# Nanobody variants against a GreA/GreB domain protein

The target is a transcription elongation factor GreA/GreB N-terminal domain-containing protein from the Patescibacteria group.

Target sequence: MENEKLKNLEKELDLYRKKLTQMQKDWSASRGGSRYGDEYLEMQIKVYQDMIISVKKEIFELRRKK

Starting nanobody, numbered sequentially along the chain: QLQLVESGGGLVQPGGSLRLSCEASGFTFSDLSMYWYRQAPGKQRELVAFIRSSGFTTYADSVKGRFTISRDNAKNTVYLQMNSLRPEDTAIYYCVTQLLTETHGEIYWGKGTPVTVSS

Folding the sequences together gives this model.
């Protein structure tokens, strides 16, 4: 059960990292484009970075209790 | 229709308390991670507190020990209990969540609830 939870968290972390990488590429590609697109992607990037930090903290706490 | 509605903001004196609520409708709430962000005048939005669907919580250093995030899945609601409020906590507070899909994720923001901490 705890090993399955840790495995699911690591999968979630990998998913967030992939989406962050894609959003950072899209943000770079849009810098000469619409200003609305740039601001939207900038905020999405920030939220994904915060989510990644939170998932890492949960993984750390779960591993520490083992 | 997917919607986040914040409430509970207002004017309060330094040292006072407020409890913010955010009701999520149109979501499978128990699957959501819920966030509180805030934006003070002239500043960028910053994370205040985060509660994962598992119940795991994360706080910004500036609010640790003063703010508590919690959730009530039966009411589709996330809360932010704010104690020992300071003038620098003055901001518009936003409820935020994210839905992941195979193709992309979407970030949903509430309209915000203003909090003013002043004498």
């Amino acid at each position: 059960m705890e090993n399955e939870k840790l495995k699911n968290l690591e999968k979630e972390l990998d998913l967030y990292r992939k989406k962050l990488t894609q959003m950072q590429k899209d943000w770079s590609a849009s810098r000469g484009g619409s200003r609305y697109g740039d601001e939207y992607l900038e905020m999405q990037i920030k939220v994904y970075q915060d989510m990644i930090i939170s998932v890492k903290k949960e993984i750390f706490e779960l591993r520490r209790k083992k | 229709q997917l919607q986040l509605v914040e409430s509970g903001g207002g004017l309060v004196q330094p040292g006072g308390s407020l409890r913010l609520s955010c009701e999520a409708s149109g979501f499978t709430f128990s699957d959501l991670s819920m966030y509180w962000y805030r934006q003070a005048p002239g500043k960028q939005r910053e994370l205040v507190a985060f509660i994962r669907s598992s119940g795991f919580t994360t706080y910004a250093d500036s609010v640790k020990g003063r703010f508590t995030i919690s959730r009530d899945n039966a009411k589709n609601t996330v809360y932010l209990q704010m104690n020992s409020l300071r003038p620098e906590d003055t901001a518009i507070y936003y409820c935020v969540t994210q839905l992941l899909t195979e193709t992309h994720g979407e970030i949903y923001w509430g309209k915000g609830t203003p909090v003013t901490v002043s004498s």

All structures and effects on binding here are computed predictions, not measurements.

## Trial 1: G105A

Binder G105, in CDR3, only grazes target K19 and Y48. What does adding a methyl group do?

Result: Predicted affinity is higher, and this variant becomes the parent, the design on which further mutations are made. A105 rests against target Y16 and Y48, and its backbone hydrogen-bonds to the latter. Binder L100 also reaches target E12. The methyl probably helps seat the loop against the two rings.

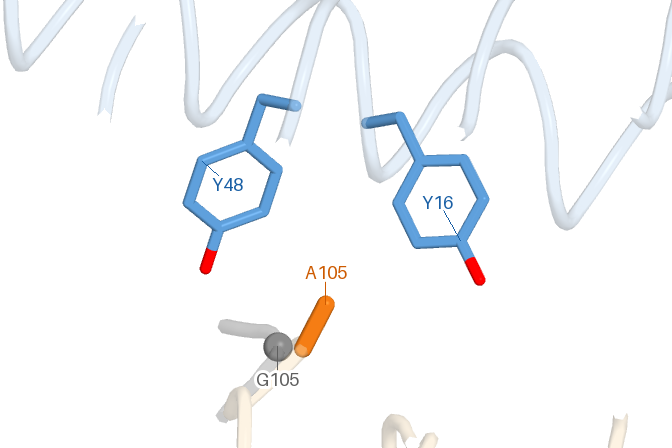
G105A beside target Y16 and Y48, with the old binder overlaid on the new pose (old side chain gray, new orange, target residues blue). Here and below, any dashes link polar atoms that lie close in one sampled model; the text goes by what most predictions agree on, which may be fewer bonds.

## Trial 2: R52L

Binder R52, in CDR2, forms salt bridges with target E12 and E58, hydrogen-bonds to target S54 and touches target V55. How does leucine compare?

Result: Predicted affinity is far lower, and the binder cannot be placed reliably. Leucine offers the two glutamates no positive charge, a likely cause.

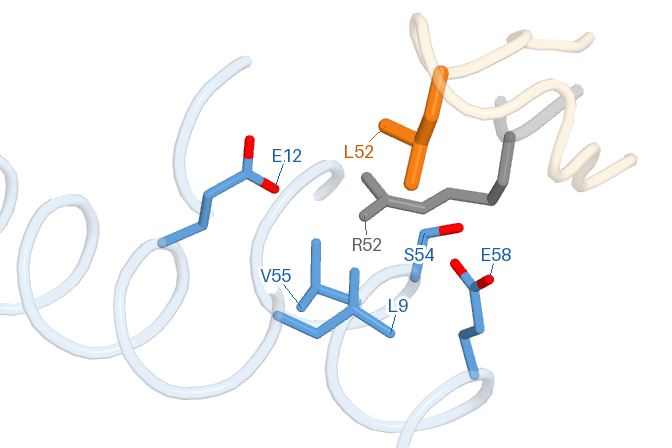
R52L with target E12, S54, V55 and E58.

## Trial 3: R52Y

What if tyrosine, which can form hydrogen bonds, replaces binder R52 between target E12 and E58?

Result: The mutation is predicted to impair binding severely, leaving no trustworthy pose. A neutral hydroxyl is apparently a poor substitute for the charge.

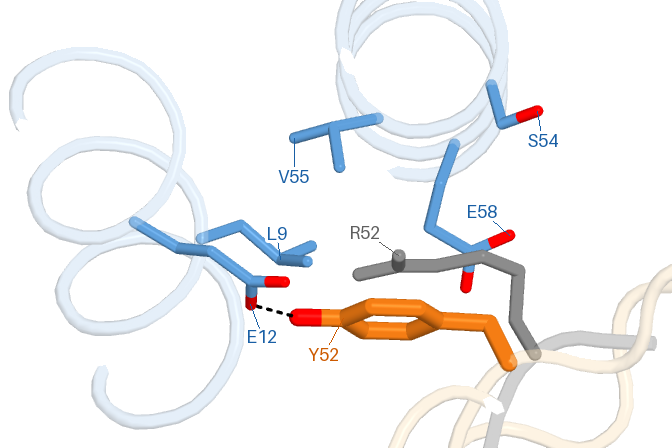
R52Y with target E12, S54, V55 and E58.

## Trial 4: F56K

Binder F56, in CDR2, lies against target K57, E58 and E61. How does lysine fare among these charged neighbors?

Result: It is predicted to be highly damaging, and no dependable pose emerges. The ring probably covers the hydrocarbon stems of those side chains in a way flexible lysine cannot.

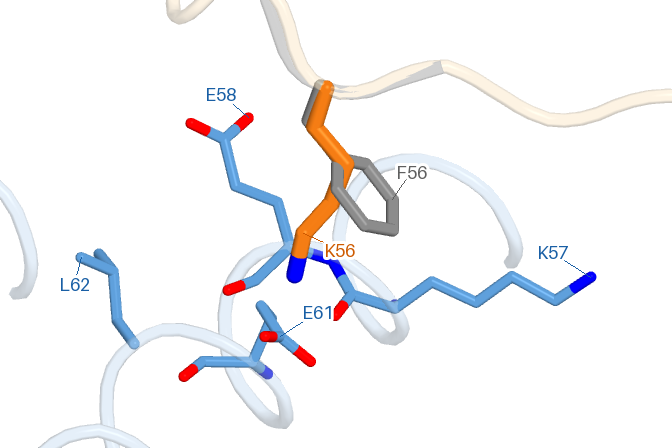
F56K overlaid on the parent's pose, with target K57, E58 and E61.

## Trial 5: Q98M

Binder Q98, in CDR3, contacts target Y16 and M51. What happens with methionine, similar in size but nonpolar?

Result: It is predicted to be tolerated without clear benefit, so the parent stays. M98 keeps both contacts and adds target Y48, suggesting that extra hydrophobic contact alone gains little here.

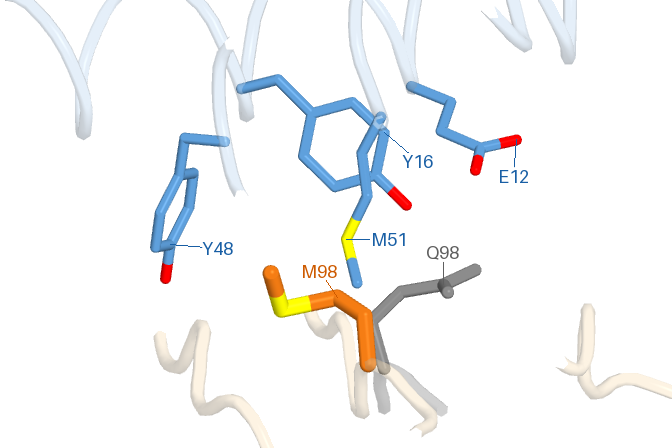
Q98M with target Y16, Y48 and M51.

## Trial 6: S54I

Binder S54, in CDR2, hydrogen-bonds to target E58. What does isoleucine do in its place?

Result: Predicted affinity is much lower, and the binder's placement is uncertain. Isoleucine lacks the hydroxyl and may also crowd the glutamate.

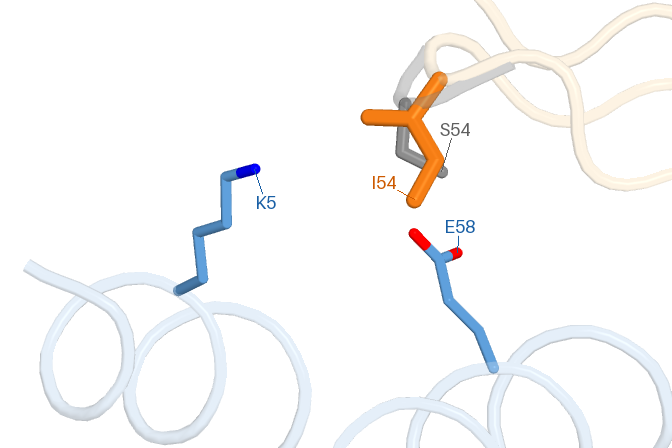
Binder S54I with target K5 and E58.

## Trial 7: R52N/T101L

Binder R52 pairs with target E12 and E58, while binder T101, in CDR3, brushes target L15. What follows from making them asparagine and leucine?

Result: The pair is predicted to impair binding greatly, with no reliable pose. The earlier replacements of binder R52 point to the lost charge, though this trial cannot separate the two mutations.

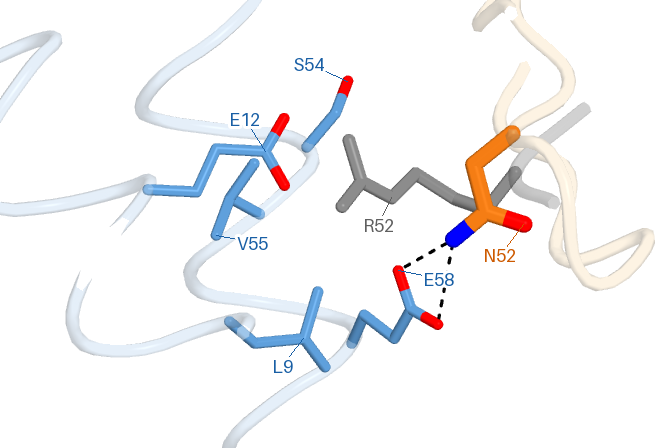
R52N with target E12, S54, V55 and E58.

## Trial 8: E102L/I107K

In the binder's CDR3, E102 skims target L15 and I107 sits against target V47 and Y48. What if the first becomes leucine and the second lysine?

Result: Predicted affinity is lower. The binder adopts a different pose, with its L102 just reaching target K11 and its K107 near target K19. Lost hydrophobic packing and repulsion between the lysines may both contribute.

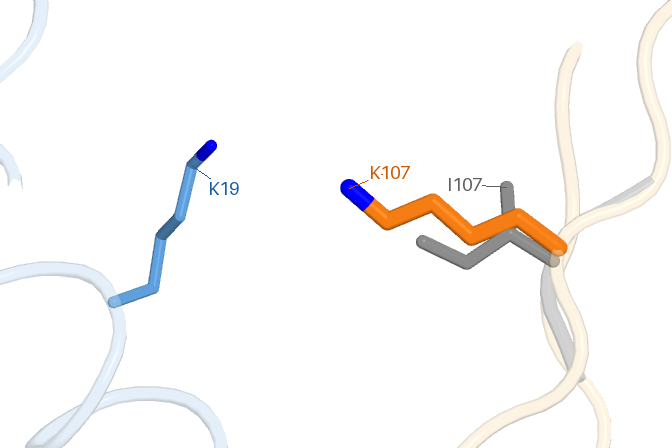
I107K with target K19, the parent overlaid on the new pose.

## Trial 9: F50S/R52K

In the binder's CDR2, F50 leans on target S54 and R52 bridges target E12 and E58. How do serine and lysine serve in these places?

Result: Predicted affinity is about the same, and the parent is kept. Binder S50 hardly reaches target S54, while binder K52 retains the salt bridge to target E12 and touches target E58. Keeping the positive charge plausibly sets lysine apart from the neutral replacements.

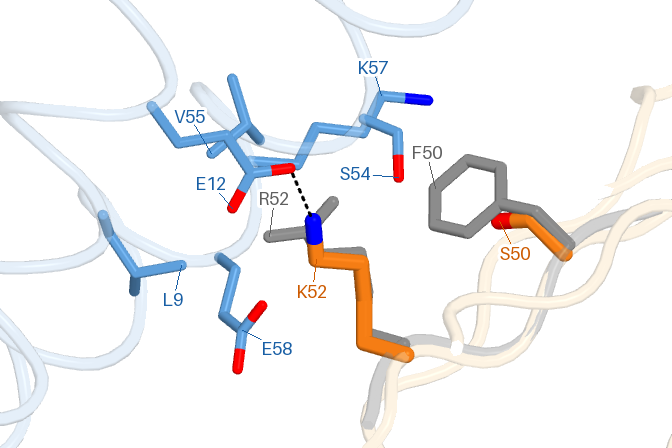
F50S/R52K with target E12, S54, K57 and E58.

## Trial 10: S54N

What if asparagine, another hydrogen-bond donor, replaces binder S54 opposite target E58?

Result: The mutation is predicted to impair binding. N54 keeps the hydrogen bond, but contacts shift elsewhere: some are gained, while binder R52 loses its salt bridge to target E12 and binder Y35 its hydrogen bond to target S54. The larger side chain may nudge the binder out of alignment.

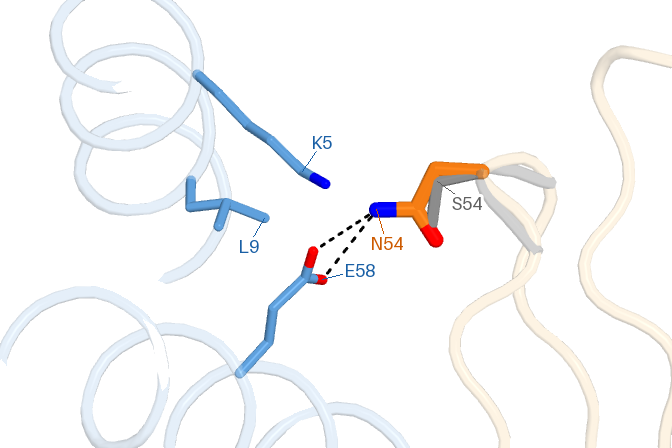
Binder S54N with target K5, L9 and E58, the parent overlaid on the new pose.

## Trial 11: Q98A

How does trimming binder Q98 to alanine affect its fit against target Y16 and M51?

Result: Predicted affinity is far higher, and Q98A joins G105A in the parent. A98 touches the same two residues, so the contacts do not explain the gain. Since methionine made little difference, small size may matter more than removing the amide.

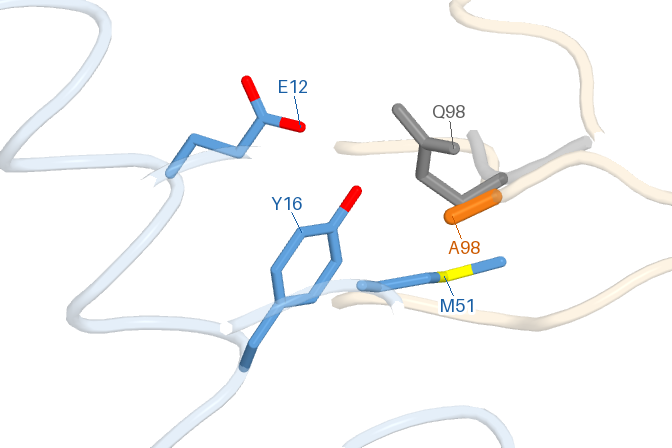
Q98A with target E12, Y16 and M51.

## Trial 12: F56E/T58P

Binder F56 covers target K57, E58 and E61, and binder T58, also in CDR2, lightly touches K57. What do glutamate and proline do here?

Result: Together they are predicted to be very damaging. Binder E56 only grazes target K57 and E58, and proline's contact remains marginal. Losing the ring is a likely cause, though proline could also strain the backbone.

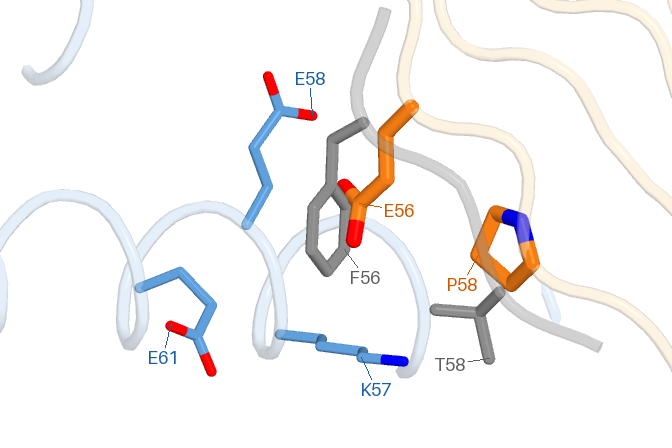
F56E/T58P with target K57, E58 and E61.

## Trial 13: T58S/H104D

Binder T58 makes only faint contact with target K57, as does binder H104, in CDR3, with target L15 and K19. What happens with serine and aspartate?

Result: The pair is predicted to improve binding, and both enter the parent. Binder S58 hydrogen-bonds to target K57, which binder F50 now also contacts, and binder D104 forms a salt bridge with target K19. Either lysine's new partners could explain the gain.

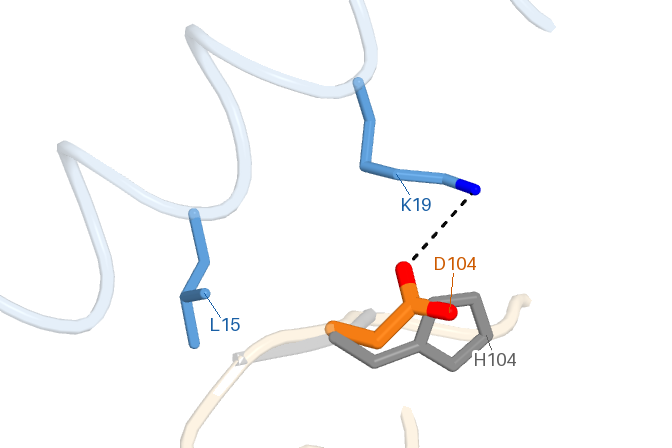
H104D with target L15 and K19.

## Trial 14: Y35N

Binder Y35, in CDR1, presses against target M51 and hydrogen-bonds to target S54. How does the shorter asparagine compare?

Result: Predicted affinity is lower. N35 still touches target M51 but no longer reaches target S54, and binder A98 and I107 both lose contact with that methionine. The ring seems to organize the packing around it.

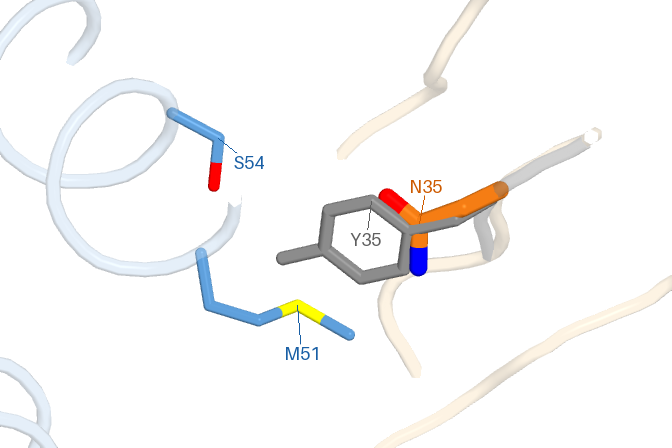
Y35N with target M51 and S54.

## Trial 15: S53R

Binder S53, in CDR2, has no consistent contact with the target. What does a long, charged arginine do there?

Result: Predicted affinity is essentially unchanged, and the mutation is not kept. R53 finds no lasting partner either, so it probably faces solvent.

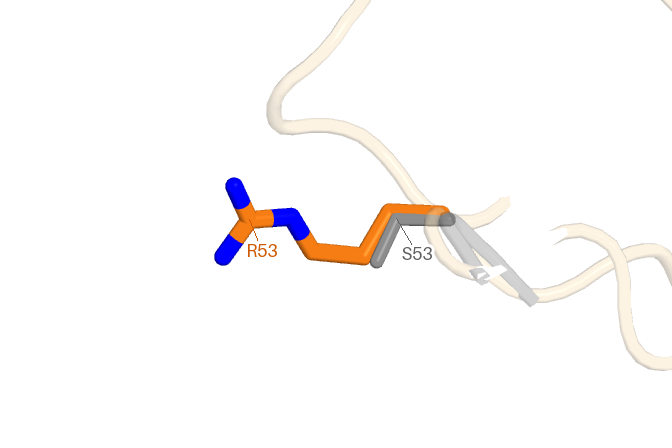
S53R, with no target residue near enough to draw.

## Trial 16: S54D/I107V

Binder S54 hydrogen-bonds to target E58, and binder I107 nestles against target V47, Y48 and M51. What if they become aspartate and valine?

Result: The combination is predicted to be damaging. Binder D54 gains a salt bridge with target K5 but puts its negative charge beside target E58, while valine keeps isoleucine's partners. Trading a hydrogen bond for repulsion is the likelier cause, although neither mutation is tested alone.

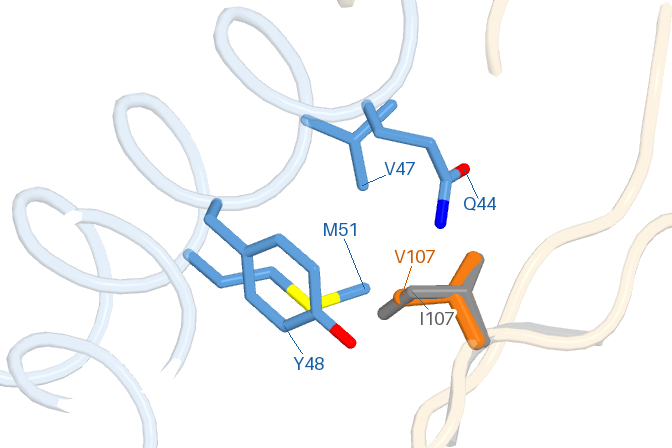
I107V with target V47, Y48 and M51.

## Trial 17: Y35R/L100V

Binder Y35 meets target M51 and S54, and binder L100, in CDR3, spans target E12, L15 and Y16. How do arginine and valine fare?

Result: Predicted affinity is much lower. Binder R35 keeps the methionine contact and the hydrogen bond, but binder V100 reaches only target Y16, which binder A98 no longer touches. Valine's shorter reach and a charge beside nonpolar surface could each be costly.

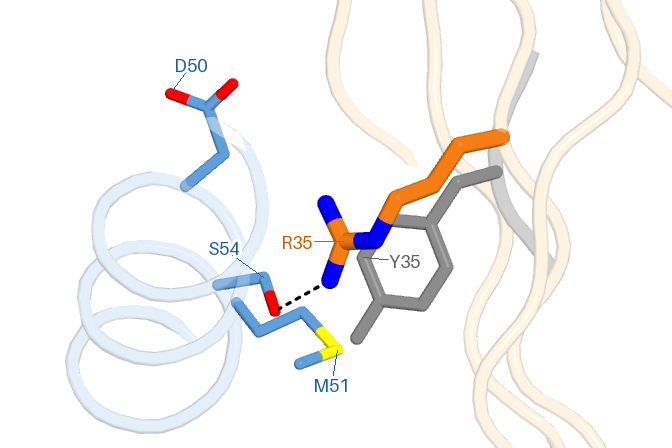
Y35R with target D50, M51 and S54.

## Trial 18: T101L

Binder T101 lies just within reach of target L15. What does leucine do here on its own?

Result: It is predicted to be tolerated, with no clear gain, and the parent stands. L101 remains at the fringe, though binder D104 adds packing against target K19. This supports R52N as the main problem in trial 7, albeit with a different parent.

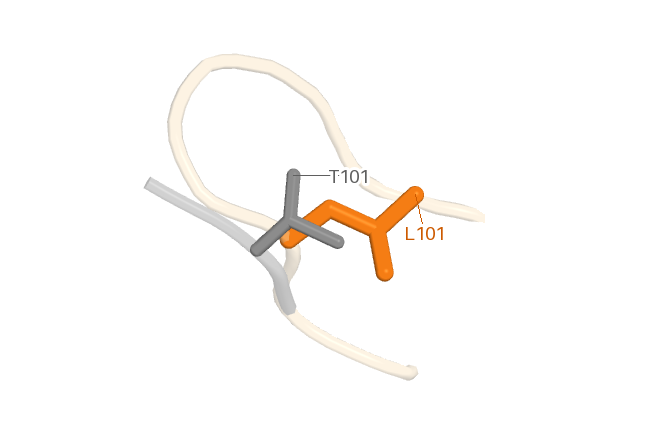
T101L, with no target residue near enough to draw.

## Trial 19: R52L

Binder R52 still bridges target E12 and E58. What does leucine do now that the parent also carries T58S/Q98A/H104D?

Result: It is predicted to impair binding, though less sharply than in trial 2. L52 rests on target S54 and E58 without either salt bridge. The mutations acquired since then may hold the binder in place, but the charge still appears to matter.

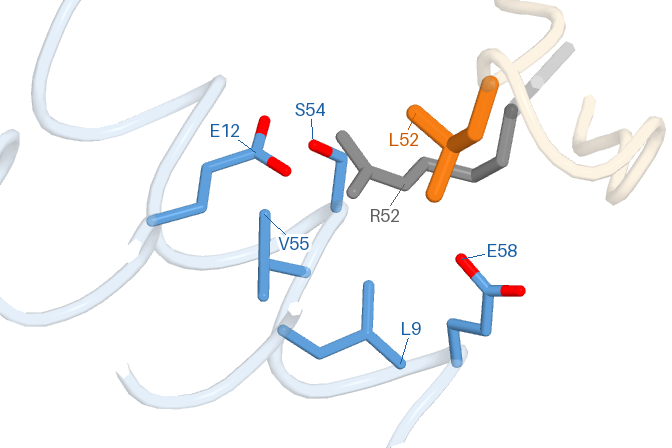
R52L with target E12, S54, V55 and E58.

## Which design comes out ahead?

The best design is the parent from trial 13, carrying T58S/Q98A/H104D/G105A. Its predicted affinity is far higher than the starting nanobody's, and its interface is modelled with confidence.

Final sequence: QLQLVESGGGLVQPGGSLRLSCEASGFTFSDLSMYWYRQAPGKQRELVAFIRSSGFTSYADSVKGRFTISRDNAKNTVYLQMNSLRPEDTAIYYCVTALLTETDAEIYWGKGTPVTVSS

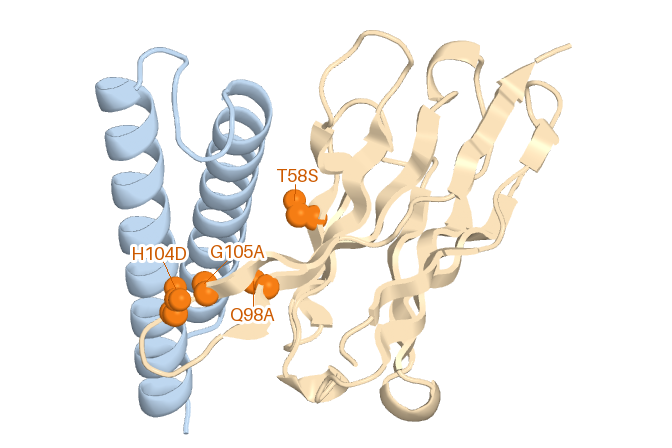
The final complex, with the target pale blue, the binder pale orange and side chains that differ from the start as orange spheres.

## What does this target want from a binder?

In the binder's CDR2, the predictions favor a positive charge at 52 for target E12 and E58, a small hydrogen-bond donor at 54 for target E58, and an aromatic ring at 56 across target K57, E58 and E61.

Around the target's helical patch of Y16, V47, Y48 and M51, they favor alanine at binder positions 98 and 105 and tyrosine at 35. Paired mutations give less direct support for binder L100, a hydrophobic residue at 107, and binder S58 and D104 as partners for target K57 and K19. The binder's framework residues Y37, R45, L47 and W109 also make contact but are untested.

The predictions argue against neutral residues at binder position 52, larger or acidic ones at 54, loss of the ring at 35 or 56, and probably a positive charge at 107. The mutations tried at 53 and 101 offer little on their own.